# Fitting a minibinder to a hydrogenase maturation protease

Burying a greasy surface is simple enough until there are charges right beside it. That is the problem posed by this site on a hydrogenase maturation protease from Thermofilum, where aromatic and small nonpolar residues lie among glutamates and arginines. A binder has to cover the former without pressing like charges together or cutting polar groups off from water.

The target sequence: MPRAVIIGLGNRLAGDDAFGVLAAEALRECGAPAETVELEVFEAVELLRGAEKAIVVDVVSTEWGNLGEVVALEVLFENIDAEIFRGLWAHRVTPVQLLATAWGVGAFRGKAWVVGVVSDQLEFLSSVSQRTASSFRKVCEVISGLLPELHVDCSCAEKEFSRKLAQPLL

The starting design, a helical minibinder of 76 residues: SKEKMIKETKDRIDELNNSDDADDKPTKNVIIILVFYLFQLYQKLKDEEILEFFKDSAKNAKDKEIKELYEEFIKQ

Predicted structure:
């Protein structure tokens, strides 16, 4: 059977940058093959190894669209320019950098997408904004459409996501 | 294991450098991606094996951009 993996990427303590992590946790609690990655690219490489489909869930910059918009883009590995890796050690890894690394080392050869929510609210020790949080159901529906074989339970996941938003940061 | 990841990445770089299309842009892009990855592993692990690989690779690199990247990371 083809294996699929969903990776929530982000920083739990940095406002909307927590979205992907909380989303993946909510999906996992409802039975989806979702994992979280906050800082270490090499852990993501092992999660992706041998997978036939992958989705990275994250927030994305306003270059991708309007605030709160859900976007989904397939990653075309043969077209990736290594220039996107300049300064990687100074910045949190992006979904494309993460996927391109796993592909480059030969661990991942499947199809991959970035499913993102457009955000500019990354303030340290802030919660996920209401605008970004309200996009979770649409994110889940996009994931369900890309990976229909998983039968993602978006009603369950939305409930779990809301519960995690209510939890204290610290 | 992290030691396995280092070896796998080094072996992949060597494979790409020895391929018939080593000078092609797509292959060069993959090599650069893997050099960035090894540097991240070095920053985390401080494994001298990685630094030695960079020094040897900088001596042998034919491509100016790749050579400069190795040299930049050796200075770090």

Every structure and outcome here is computed rather than measured, so anything said about binding is a prediction. Each mutant is built from the best design so far and compared with it.

## The nonpolar center and its edges

The first mutant changes valine 30 to phenylalanine and isoleucine 33 to lysine, and the calculation strongly disfavors it. Both positions are on the binder's second helix, where Val30 rests against the target's Trp103 and Gly104, and Ile33 against its Phe85 and Ala100. The mutant cannot be placed reliably, so its contacts are unknown. Lysine may bring a charge into a nonpolar spot, and phenylalanine may be too bulky for its place.

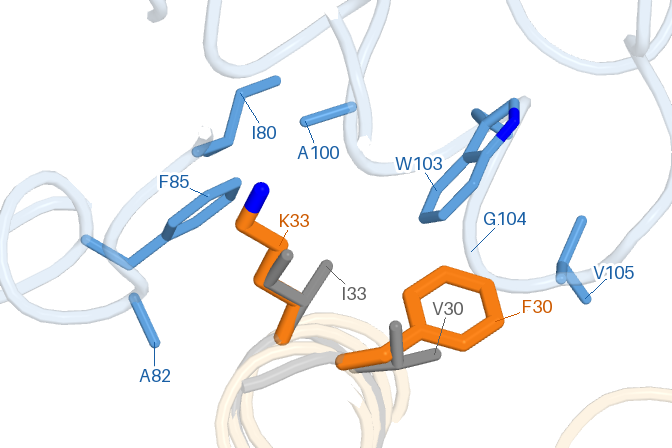
Valine 30 to phenylalanine and isoleucine 33 to lysine, laid onto the earlier pose near the target's Phe85, Ala100, Trp103 and Gly104, with old side chains gray, new ones orange and target residues blue. In every panel, a dashed line is a polar contact in that particular model; a bond that most other predictions lack is treated as absent in the text.

Changing glutamate 8 to asparagine, leucine 41 to histidine and lysine 44 to glutamate is strongly disfavored too. In the starting design, Glu8 on the first helix forms a salt bridge with the target's Arg49 and touches Val105, though it also sits near the like-charged Glu46. On the second helix, Leu41 meets the target's Phe42, and Lys44 pairs with its Glu40. No dependable complex emerges, plausibly because both salt bridges are given up and one becomes a repulsion.

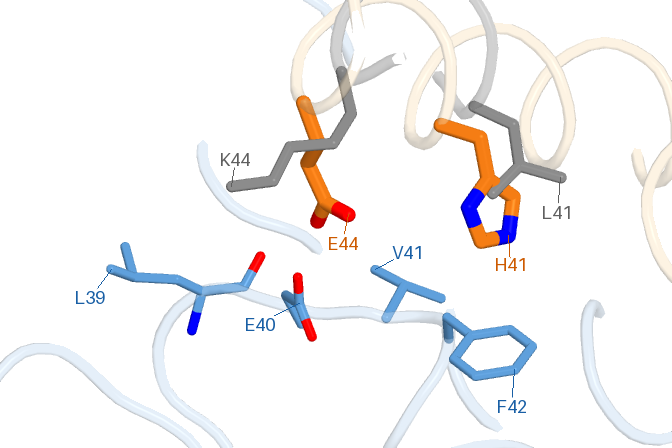
Lysine 44 to glutamate and leucine 41 to histidine, beside the target's Glu40, Val41 and Phe42.

On the fourth helix, glutamate 72 to tyrosine with phenylalanine 73 to valine is disfavored by the calculation. Glu72 only grazes the target's Arg86 and Trp89, while Phe73 lies against Trp89. The mutant's placement is uncertain, but valine is probably too short to replace that ring, and tyrosine removes a negative charge near an arginine.

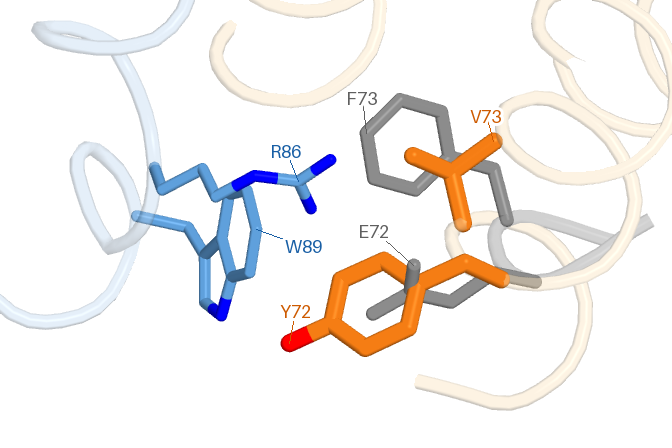
Glutamate 72 to tyrosine and phenylalanine 73 to valine, with the target's Arg86 and Trp89.

The next mutant combines glutamate 8 to glutamine, lysine 25 to glutamate and leucine 41 to valine. The calculation strongly disfavors it and finds no trustworthy arrangement. Glutamine has glutamate's reach but lacks the charge to pair with the target's Arg49, and valine offers Phe42 less than leucine does. The binder's Lys25 has no lasting target contact to lose, although its swap cannot be ruled out as a cause.

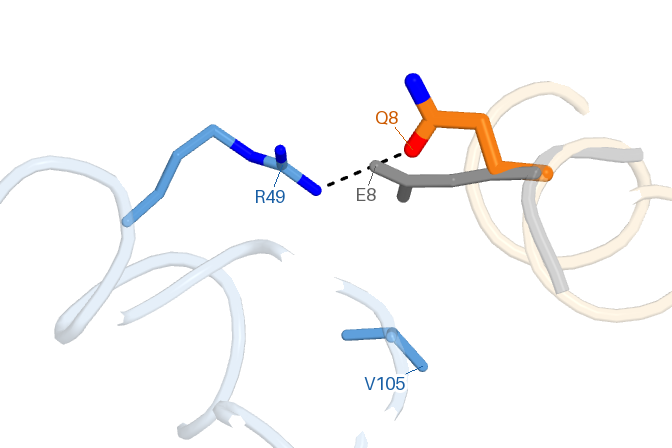
Glutamate 8 to glutamine, with the target's Arg49 and Val105.

## The target's Phe85 to Trp89 stretch

Lysine 10 to isoleucine, together with phenylalanine 36 to tyrosine, is favored by the calculation, and both swaps carry forward. Position 10, on the first helix, stays clear of the target either way. Tyr36, on the second, keeps phenylalanine's contacts with the target's Phe85, Arg86 and Trp89, and its hydroxyl may suit this partly polar setting. Elsewhere, the binder's Glu65 loses both a salt bridge to Arg86 and an unfavorable approach to Glu83. The contacts do not reveal which swap helps.

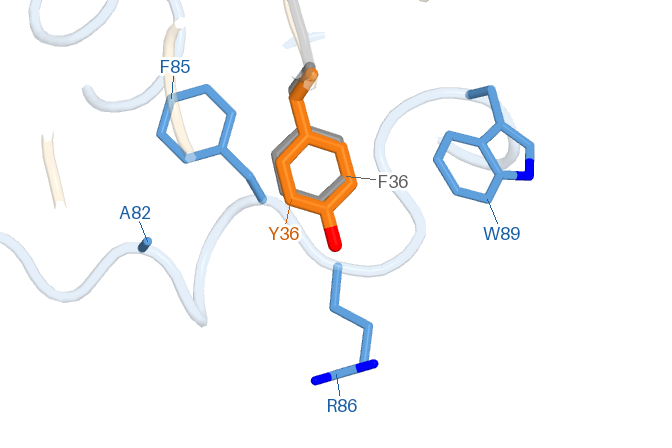
Phenylalanine 36 to tyrosine, among the target's Phe85, Arg86 and Trp89.

With glutamate 8 to glutamine and tyrosine 36 to asparagine, the design is strongly disfavored. No reliable complex is predicted. Asparagine lacks the broad ring that spans the target's Phe85, Arg86 and Trp89, but the charge facing Arg49 is gone too, so either loss could be responsible.

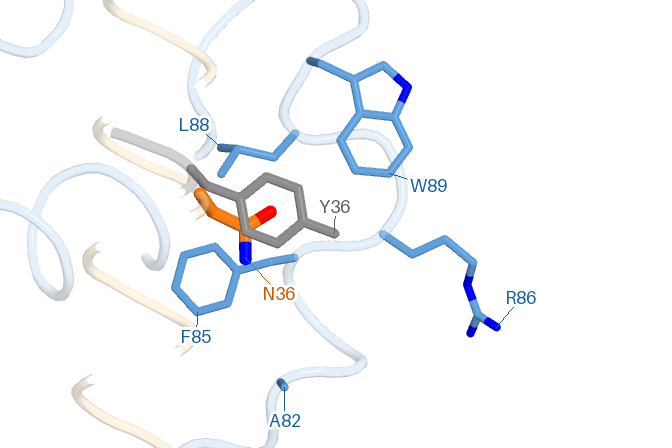
Tyrosine 36 to asparagine, near the target's Phe85, Arg86 and Trp89.

A mutant carrying lysine 4 to phenylalanine and glutamine 40 to methionine is favored, and becomes the best design so far. On the second helix, Gln40 touches the target's Leu88, whereas Met40 reaches Val41 as well. A flexible nonpolar chain seems a natural match for those aliphatic neighbors. On the first helix, Phe4 just brushes the target's Arg49, where lysine has no steady contact. Removing a positive charge near that arginine could also contribute.

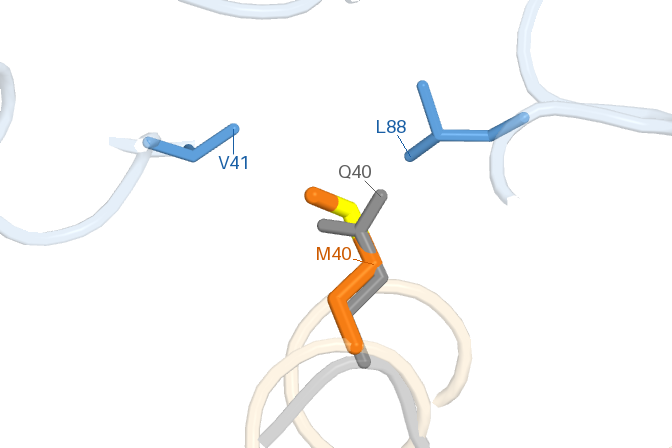
Glutamine 40 to methionine, with the target's Val41 and Leu88.

## Along the binder's second helix

Next come valine 30 to threonine, phenylalanine 39 to asparagine and leucine 45 to phenylalanine. The calculation favors the set, and all three are kept. Thr30, about the size of valine, stays against the target's Gly104 but lets go of Trp103. Asn39 still touches Trp89 without a ring of its own. Phe45 reaches the target's Phe42, which Leu45 does not, and the binder's Phe4 now settles against Arg49. The added aromatic packing is an appealing explanation, though no swap is tested alone.

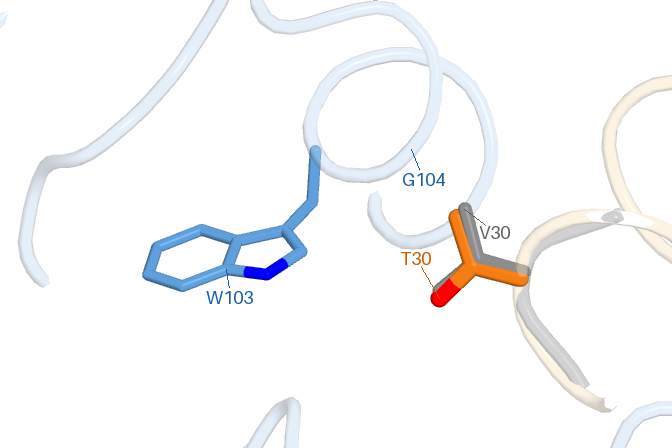
Valine 30 to threonine, beside the target's Trp103 and Gly104.

Isoleucine 33 to arginine plus leucine 41 to phenylalanine is strongly disfavored by the calculation. In the best design so far, Ile33 nestles among the target's Ala82, Phe85 and Ala100, and Leu41 touches Phe42. The mutant has no convincing placement. Arginine, like lysine before it, probably brings a charge where nothing can compensate it, while the larger ring at 41 may cause crowding.

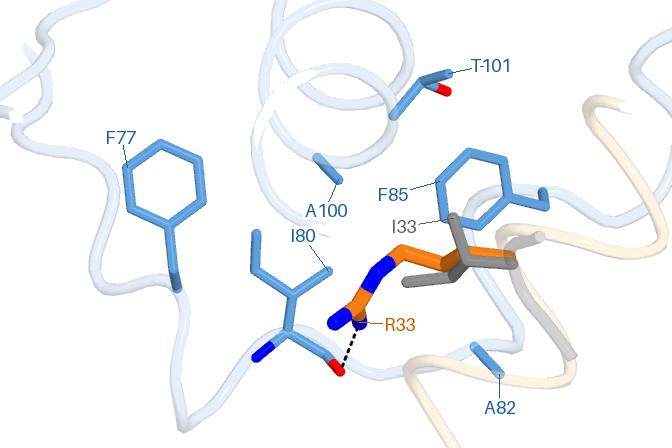
Isoleucine 33 to arginine, among the target's Ala82, Phe85 and Ala100.

Swapping methionine 5 to phenylalanine, leucine 34 to lysine and tyrosine 37 to arginine gives a strongly disfavored mutant. Met5, on the first helix, helps cover the target's Phe42. Leu34 lies over Gly104 and Val105, and Tyr37 bridges Val41, Phe42 and Thr101. The new complex is too uncertain to inspect, but putting positive charges on this largely nonpolar surface likely costs both packing and hydration.

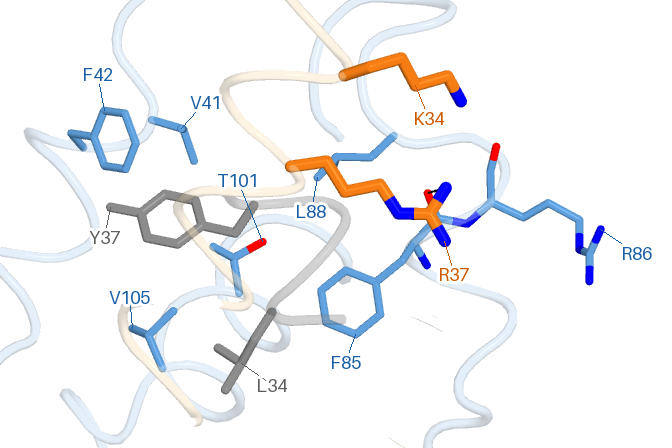
Tyrosine 37 to arginine and leucine 34 to lysine, with the target's Val41, Phe42, Thr101 and Val105.

Aspartate 24 to glutamate with leucine 41 to methionine is neither favored nor disfavored, so the best design so far stands. Position 24 is in a binder loop and makes no steady target contact in either form. Met41 loses leucine's contact with the target's Phe42, and the binder's Lys44 no longer nestles against Glu40. Leucine's contact thus looks dispensable, perhaps because the binder's Met5, Tyr37 and Phe45 also cover Phe42. This cautions against blaming position 41 for the earlier setbacks.

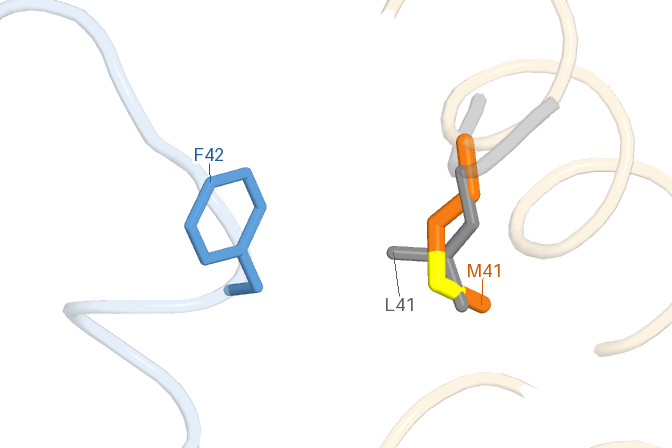
Leucine 41 to methionine, next to the target's Phe42.

## The first helix and the target's Arg49

The calculation is given phenylalanine 4 to leucine, glutamate 8 to arginine and asparagine 39 to glycine, and strongly disfavors the result. Arg8 forms a salt bridge with the target's Glu46, but it leaves Val105 and lies against the like-charged Arg49, glutamate's former partner. Leu4 loses touch with Arg49, and Gly39 with Trp89. Meanwhile the binder's Tyr37 picks up Val105 and its Lys44 loses packing against Glu40. The new salt bridge apparently cannot offset the losses, and glycine may also loosen the second helix.

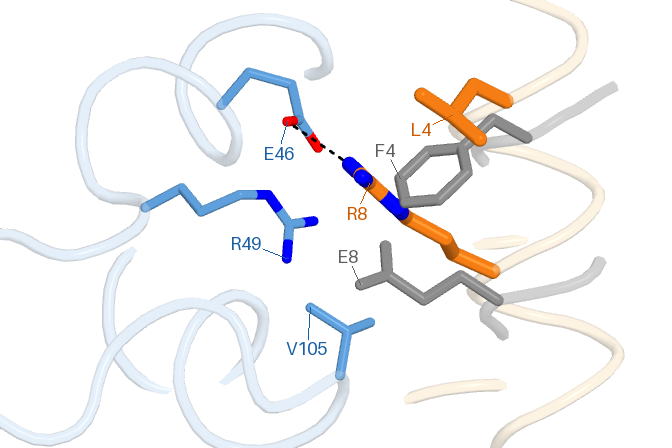
Glutamate 8 to arginine and phenylalanine 4 to leucine, with the target's Glu46, Arg49 and Val105.

Phenylalanine 4 to valine with glutamate 8 to aspartate is also strongly disfavored. Neither shorter side chain holds a contact with the target, so the ring against Arg49 and the salt bridge to it both disappear. The binder's Tyr37 again gains Val105, to no evident avail. Aspartate keeps the negative charge, which suggests that reach matters at this edge too.

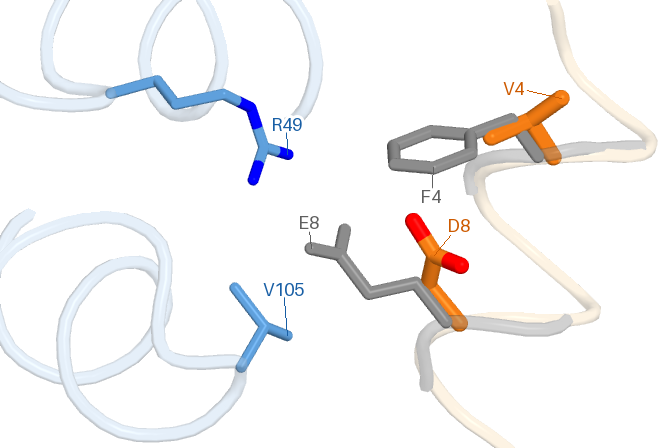
Glutamate 8 to aspartate and phenylalanine 4 to valine, near the target's Arg49 and Val105.

## Around the target's Trp89

Leucine 34 to glutamine, asparagine 39 to valine and methionine 40 to lysine together make a mutant that the calculation strongly disfavors. In the best design so far, Leu34 covers the target's Gly104 and Val105, Asn39 touches Trp89, and Met40 now lies between Val41 and Trp89. No reliable structure results. Trading nonpolar side chains for an amide and a charge is a likely cause, and valine's modest helix propensity may add to it.

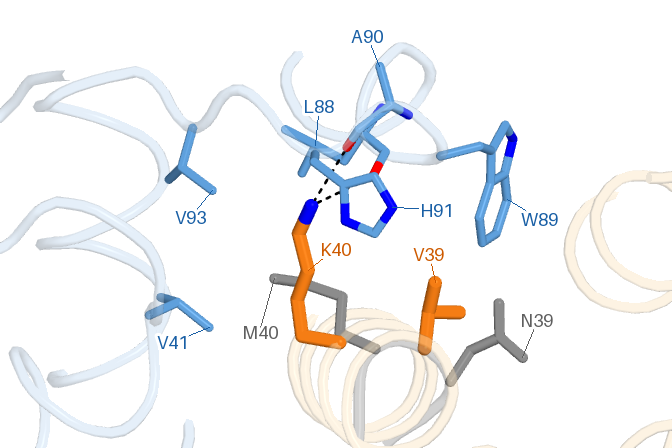
Methionine 40 to lysine and asparagine 39 to valine, with the target's Val41, Leu88 and Trp89.

Tyrosine 36 to valine, asparagine 39 to tyrosine and phenylalanine 73 to tyrosine are disfavored as a group. Val36 keeps the target's Phe85 but exchanges Arg86 for Leu88. Tyr39 loses asparagine's contact with Trp89, and Tyr73 loses phenylalanine's by now faint one. Elsewhere, the binder's Ile33 shifts from Ala82 to Thr101, Tyr37 gains Val45, and Glu65 regains its salt bridge with Arg86. Those gains seemingly fail to make up for the smaller residue at 36 and the thinner cover on Trp89.

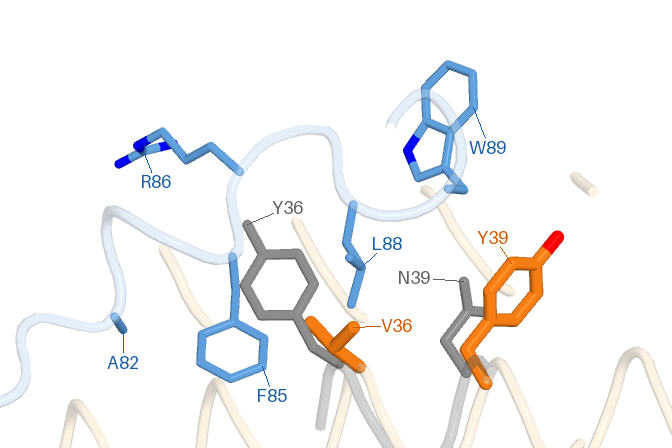
Tyrosine 36 to valine and asparagine 39 to tyrosine, near the target's Phe85, Arg86, Leu88 and Trp89.

## What this target wants

The best design overall carries Phe4, Ile10, Thr30, Tyr36, Asn39, Met40 and Phe45. It is strongly favored over the start, and its interface is predicted with confidence.

Its sequence: SKEFMIKETIDRIDELNNSDDADDKPTKNTIIILVYYLNMLYQKFKDEEILEFFKDSAKNAKDKEIKELYEEFIKQ

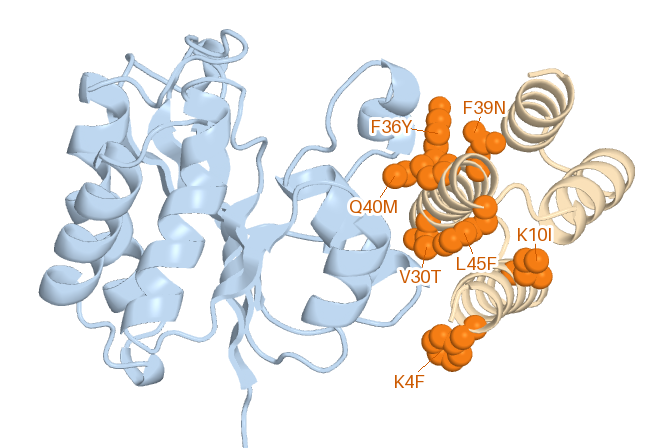
The whole final complex, with the target pale blue, the binder pale orange and the side chains that differ from the start as orange spheres.

Because the swaps come in groups, preferences at single positions are inferences. The predictions favor a largely nonpolar face on the binder's second helix: Ile33 against the target's Ala82, Phe85 and Ala100, Leu34 over Gly104 and Val105, and Tyr37 across Val41, Phe42 and Thr101. They favor an aromatic ring at 36 against Phe85 and Arg86, methionine at 40 between Val41 and Trp89, and phenylalanine at 45 joining Met5 on Phe42. Position 30 appears to suit a compact residue, 39 accepts asparagine beside Trp89, and 41 tolerates leucine or methionine.

Around the edge, the favored designs keep the full length and charge of the binder's Glu8 facing the target's Arg49, with Phe4 alongside, and pair Lys44 with Glu40. The best design also has hydrogen bonds to the target's backbone, from Asn29 to Ile80 and Ala82 and from Arg12 to Gly104, though neither binder residue is varied. The predictions argue against positive charges at binder positions 33, 34, 37 and 40, smaller side chains at 4 and 36, and shortening, neutralizing or reversing the charged side chain at 8.